# Side-chain changes in a minibinder for TolR

The starting design is an 85-residue minibinder with two helices and three strands. Its target is TolR from Enterobacteriaceae, a component of the Tol-Pal system of the cell envelope.

Target sequence: MEVDLPDATESQAVSSNDNPPVIVEVSGIGQYTVVVEKDRLERLPPEQVVAEVSSRFKANPKTVFLIGGAKDVPYDEIIKALNLLHSAGVKSVGLMTQPI

Starting design: SRLMKLVRAVKRIVKKFPDIDFRIEVKLRRSSRYGDLYYEIDVHAYGIPEDGSYDRIVLSMDKRLAKAYLKYGAPNIVLILRIHN

All structures and binding effects described here come from computation, and none has been measured in a laboratory.

The binder's third strand pairs with a TolR strand, with backbone hydrogen bonds from Leu79 and Leu81 to target Leu95 and Val93. Its second helix lies against a TolR helix, along target Tyr75, Ile79, Leu82 and His86. Its first helix and first strand hold the target's N-terminal tail, including Met1, Val3, Leu5 and Pro6.

Each variant is compared with the parent sequence, the best design up to that point. Changes always refer to the binder.

## L28F and I77L

Together, L28F and I77L are predicted to diminish binding. In the first strand, Leu28 rests on target Pro6 and Ser11. The bulkier Phe keeps only Pro6, and binder Tyr39 loses its own contact with that proline. Position 77, in the third strand, only grazes TolR with either side chain. A poorer fit around the tail is plausible, though the two changes cannot be separated.

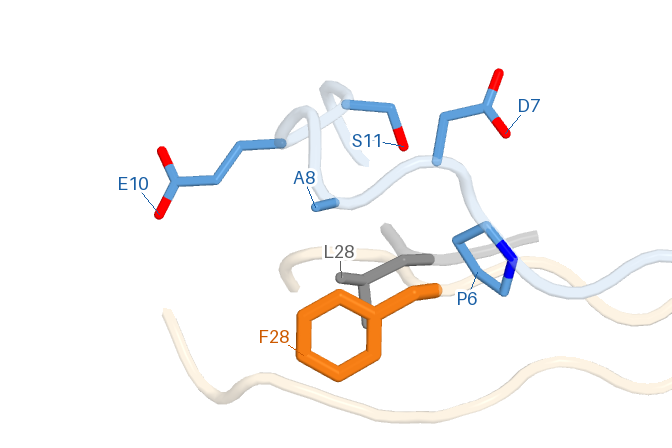
L28F beside TolR Pro6, Asp7, Ala8, Glu10 and Ser11, with the old side chain gray, the new one orange and target residues blue. In every panel, a dashed line is a polar contact in that particular model; the discussion ignores those that don't recur across predictions.

## D55V

With D55V, predicted affinity is much lower. Asp55, in the second helix, forms a salt bridge with target Lys91, which the uncharged Val cannot replace. The variant has no reliable modelled pose, so the lost charge pair is a likely explanation only.

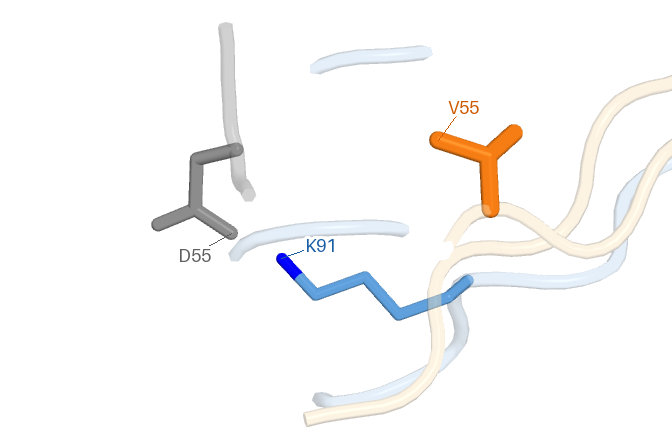
D55V near TolR Lys91, with the variant overlaid on the parent's pose.

## K11P and L70I

The pairing of K11P with L70I is computed to be unfavorable. Pro11 gives up the contact Lys11 makes with target Val3, and binder Val7 loses that partner too. In the second helix, Ile70 retains target Tyr75 and adds Ile78. Proline lacks a backbone NH and tends to disrupt helices, making the change in the first helix the likelier cause.

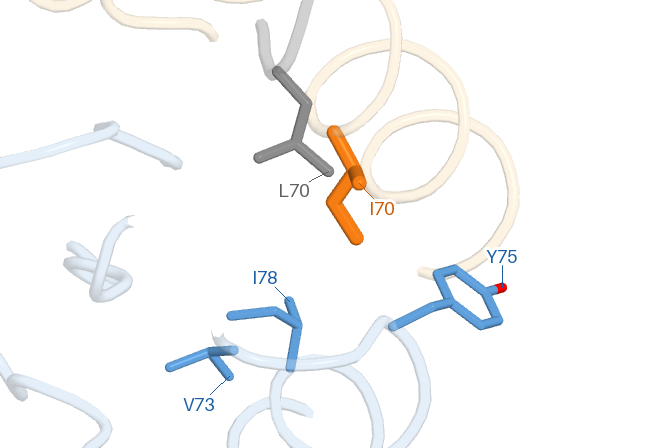
L70I beside TolR Val73, Tyr75 and Ile78.

## Y69H

Y69H is predicted to destabilize the complex severely. From the second helix, Tyr69 lies against target Leu95, Met96 and Thr97 and hydrogen-bonds to the Thr97 backbone. The shorter His touches the same residues but bonds to the Leu95 backbone instead, and binder Ala74 also loses its hydrogen bond to Thr97. Tyrosine's reach appears important for securing this end of the target strand.

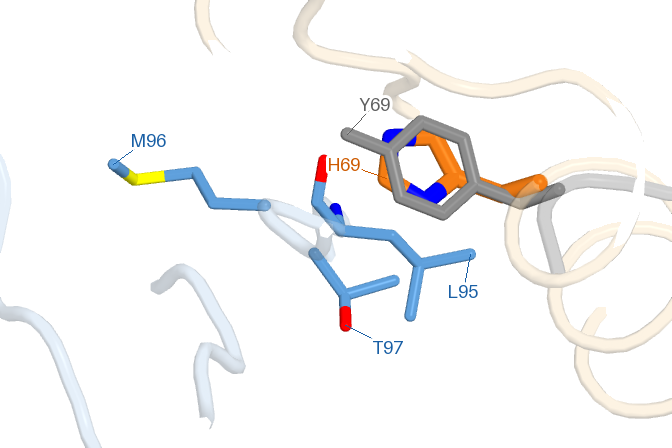
Y69H against TolR Leu95, Met96 and Thr97.

## K63I

Predicted affinity is lower with K63I. Lys63, in the second helix, contacts target Tyr75 and Ile79, with a backbone hydrogen bond to the tyrosine. Ile keeps only Ile79. Lysine's long, flexible chain may span this surface better than a short, branched one.

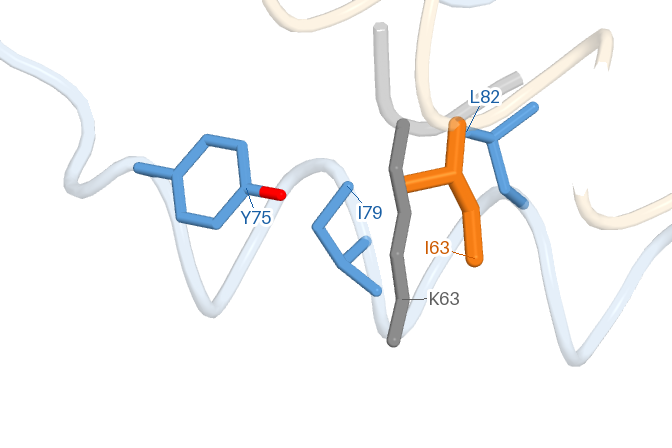
K63I near TolR Tyr75, Ile79 and Leu82.

## E50K

E50K is computed to be unfavorable. This loop position has no lasting contact with TolR before or after the charge reversal. Binder Lys63 stops packing against target Tyr75 while binder Leu59 gains His86, but these distant shifts offer no clear explanation.

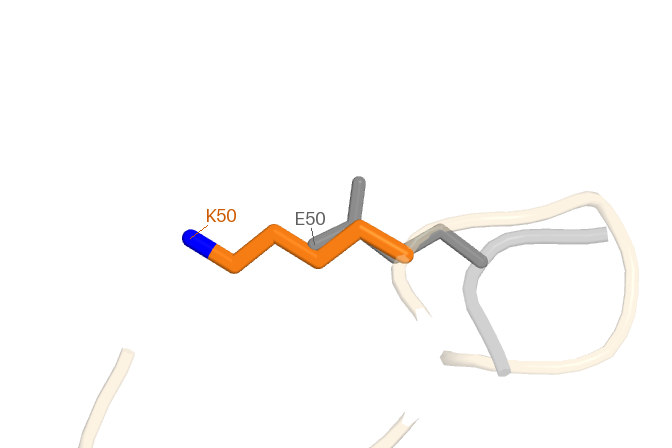
E50K, with no target residue near enough to show.

## L28F and Y34F

Combining L28F with Y34F is predicted to diminish binding. Phe28 trades target Pro6 and Ser11 for Ala8. In a binder loop, Phe34 reaches target Pro99, where Tyr34 has no stable partner, while binder Ala74 loses its hydrogen bond to target Thr97. Both variants containing Phe28 fall behind, which casts suspicion on it without isolating it.

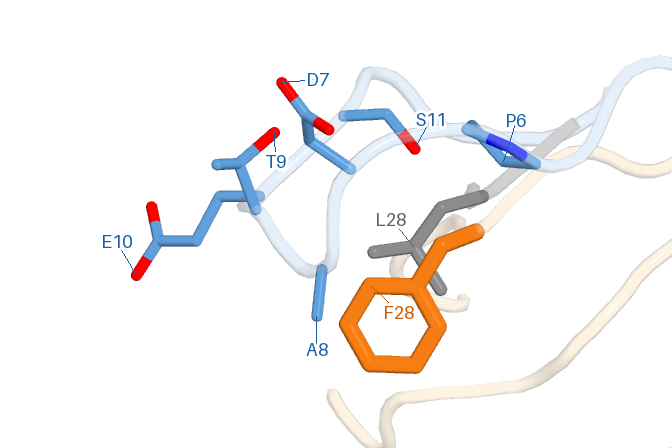
L28F alongside the TolR tail from Pro6 to Ser11.

## I80G

I80G brings a large drop in predicted affinity. Ile80 projects from the third strand onto target Leu66 and Gly94, whereas Gly only brushes Val93 and Gly94. The binder's first helix also loses contacts with the tail. Removing the side chain probably leaves a hydrophobic gap and loosens the strand that pairs with TolR.

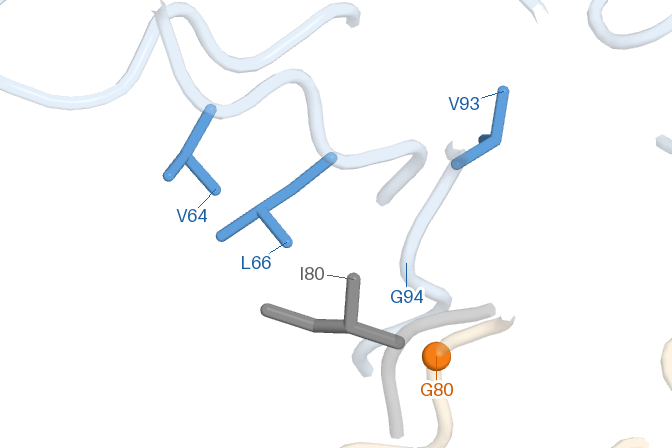
I80G opposite TolR Val64, Leu66, Val93 and Gly94.

## K11Y and Y69E

K11Y with Y69E is computed to be strongly unfavorable. No dependable pose emerges, so the new contacts are unknown. The changes replace the lysine on target Val3 and the tyrosine on target Leu95, Met96 and Thr97. A charged Glu seems ill suited to that largely nonpolar patch, consistent with Y69H, although Tyr11 may contribute.

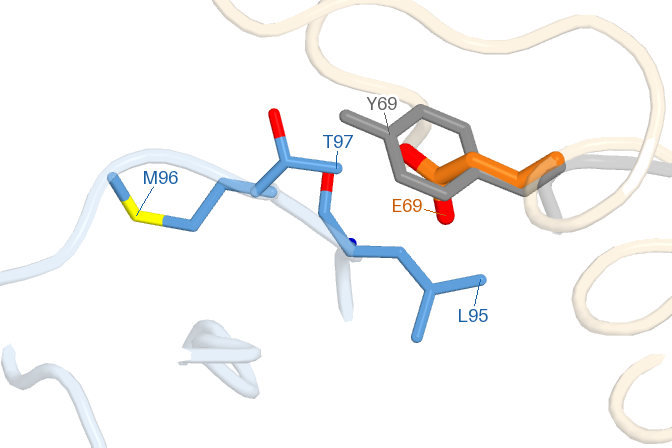
Y69E near TolR Leu95, Met96 and Thr97, with the variant overlaid on the parent's pose.

## R33E and I83V

R33E and I83V leave predicted affinity about the same, and the parent sequence stays. Loop position 33 only skims target Glu37 with either charge. In the third strand, the smaller Val83 stops packing on target Lys91 but keeps the backbone hydrogen bond to Ser92, which may be the more important interaction.

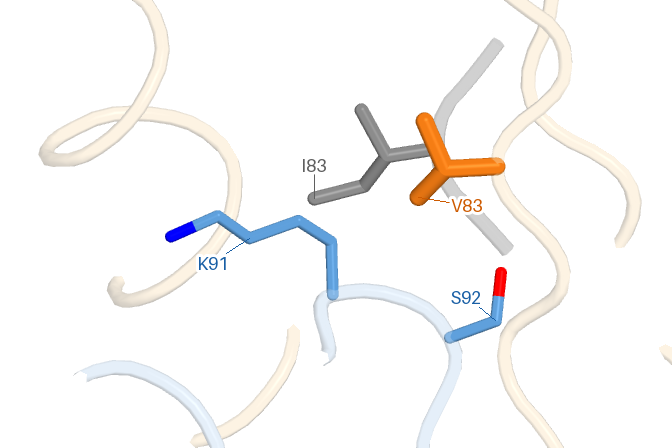
I83V next to TolR Lys91 and Ser92.

## S53N

S53N is predicted to destabilize the complex. Neither residue makes a persistent target contact from this spot in the second helix. Binder Met4, Val14 and Tyr39 lose their hold on the TolR tail, but the contacts do not reveal why.

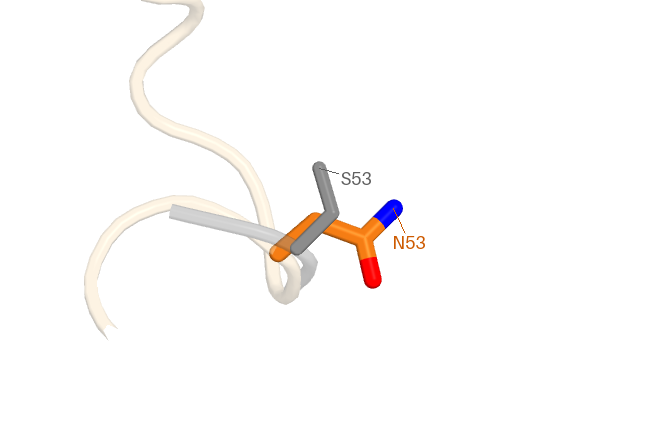
S53N, with no target residue within drawing range.

## M4L and I80L

Predicted affinity falls with M4L and I80L. In the first helix, Leu4 scarcely reaches target Leu5, on which Met4 rests. Leu80 keeps target Gly94 but exchanges Leu66 for Val64 and Val93. Both changes preserve hydrophobic character, so side-chain shape probably matters at one or both sites.

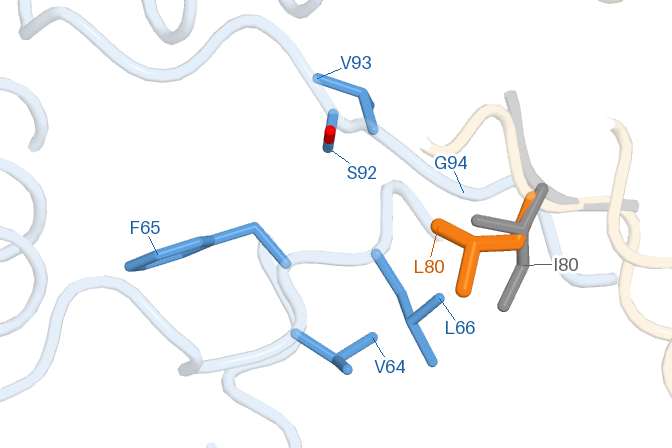
I80L among TolR Val64, Phe65, Leu66, Ser92, Val93 and Gly94.

## I24Y

I24Y is computed to be roughly neutral and is not kept. Ile24, in the first strand, packs against target Met1 and Val3, while the larger Tyr finds no consistent partner. These particular contacts with the tip of the tail seem to contribute little.

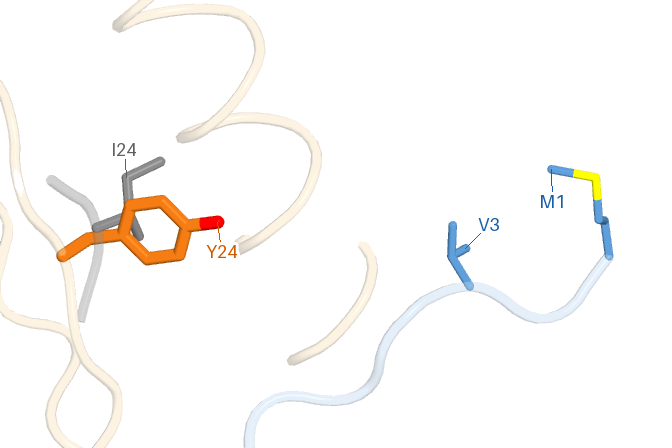
I24Y near TolR Met1 and Val3.

## R23M

R23M is predicted to diminish binding. Arg23, also in the first strand, only grazes target Met1, and Met has no sustained contact. Elsewhere, binder Met4 and Tyr39 release the tail and Ala74 loses its bond to target Thr97. The effect may be indirect, since the local contacts hardly account for it.

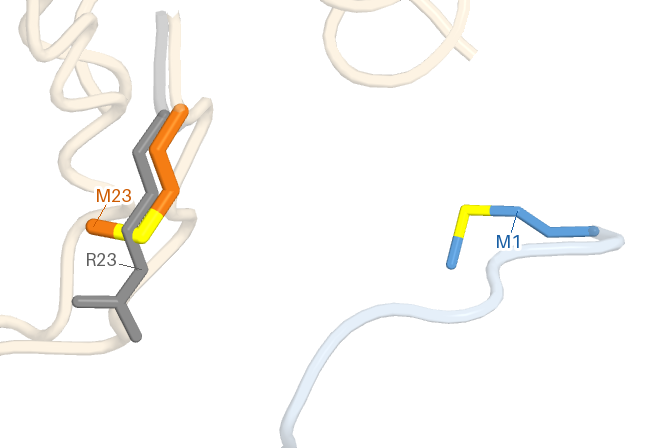
R23M beside TolR Met1.

## L59K

L59K is predicted to boost binding, and this variant becomes the parent sequence. From the second helix, Leu59 barely reaches target Asn83 and His86, whereas Lys packs against Asn83. Binder Leu3 also gains target Leu5, while Lys63 stops packing on target Tyr75. A long side chain with a charged tip plausibly suits this polar part of the target helix better than leucine.

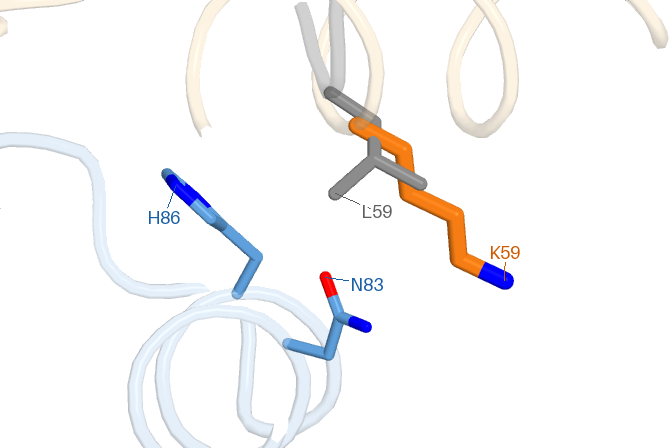
L59K facing TolR Asn83 and His86.

## R82N

On the new parent sequence, R82N leaves predicted affinity essentially unchanged and is not carried forward. Both Arg and Asn hydrogen-bond from the third strand to target Ser92, suggesting that the bond needs neither arginine's length nor its charge.

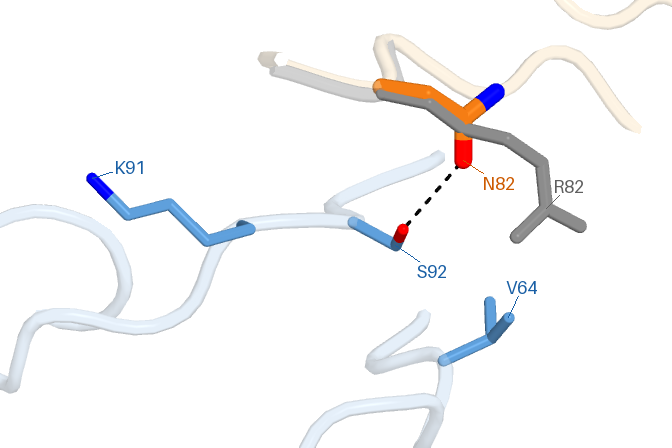
R82N near TolR Val64, Lys91 and Ser92.

## D62F and A66T

Predicted affinity is higher with D62F and A66T, and both join L59K in the parent sequence. Asp62 lies on target Leu82 and hydrogen-bonds to His86. Phe packs against both, and binder Asp55 now supplies a hydrogen bond to the histidine. One helical turn along, Ala66 makes only glancing contacts in the parent, while Thr settles against target Tyr75, Ile78, Ile79 and Leu95.

Binder Lys63 loses its backbone hydrogen bond to target Tyr75, but fuller coverage of this hydrophobic face probably outweighs that. Neither change is tested alone, so the credit belongs to the pair.

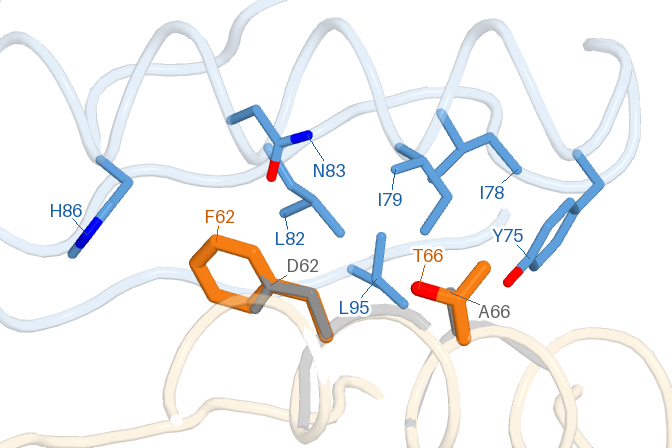
D62F and A66T against TolR Tyr75, Ile78, Ile79, Leu82, Asn83, His86 and Leu95.

## Y54F and V78A

Y54F plus V78A is predicted to destabilize the complex. In the second helix, Tyr54 touches target His86 and hydrogen-bonds to Lys91. Lacking the hydroxyl, Phe merely packs on Lys91. In the third strand, the smaller Ala78 contacts target Met96 instead of Leu66. Binder Val58 and Lys59 also lose the target helix, and new backbone bonds to the tail apparently fail to compensate.

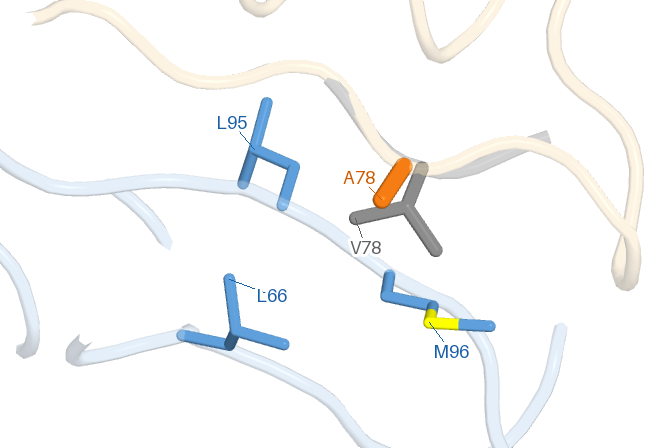
V78A near TolR Leu66, Leu95 and Met96.

## F62L and P75K

F62L with P75K is computed to be about neutral, so the parent sequence is retained. Leu62 keeps target Leu82 but loses His86, which binder Lys59 picks up. In a binder loop, Lys75 packs against target Gln98, which Pro only brushes. An aromatic ring may be optional at position 62, although the two changes could offset each other.

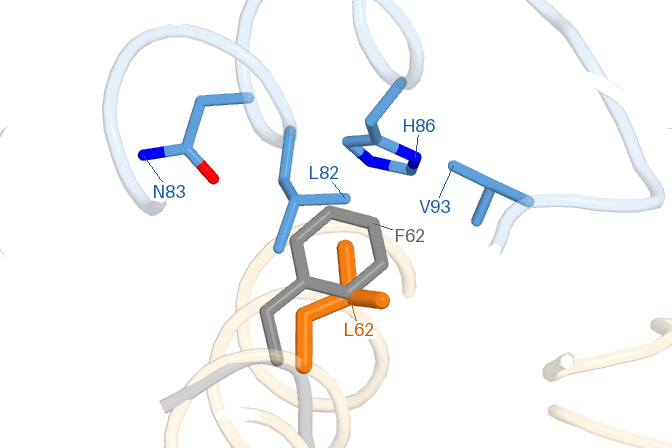
F62L beside TolR Leu82, Asn83, His86 and Val93.

## The resulting design

The best design overall carries L59K, D62F and A66T, all in the second helix. Its predicted affinity is higher than that of the starting design, and its interface is modelled with confidence.

Final design: SRLMKLVRAVKRIVKKFPDIDFRIEVKLRRSSRYGDLYYEIDVHAYGIPEDGSYDRIVKSMFKRLTKAYLKYGAPNIVLILRIHN

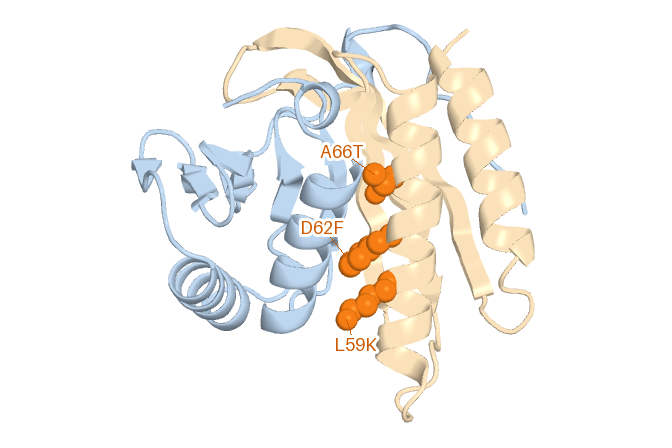
The final complex, with TolR pale blue, the binder pale orange and side chains that differ from the start as orange spheres.

## What TolR wants from a binder

The predictions favor a strand paired with target Val93 and Leu95, alongside a helix that covers the face from target Tyr75 to His86. On the binder strand, position 80 does best with Ile, reaching target Leu66. On the binder helix, they favor Tyr69 for its packing and its bond to target Thr97, Asp55 near target Lys91 and His86, and long lysines at 59 and 63. A sizeable hydrophobic residue at 62, combined with Thr66, suits the nonpolar part of that face.

They argue against Gly at binder position 80, His at 69, Val at 55 and Ile at 63. With less certainty, because these changes come in pairs, they also disfavor Glu69, Pro11, Phe28 and trimming Tyr54 and Val78 together. Binder positions 24 and 82 tolerate the replacements tried, but distance from TolR is no guarantee of safety, as changes at 50 and 53 lower predicted affinity without any steady contact with the target.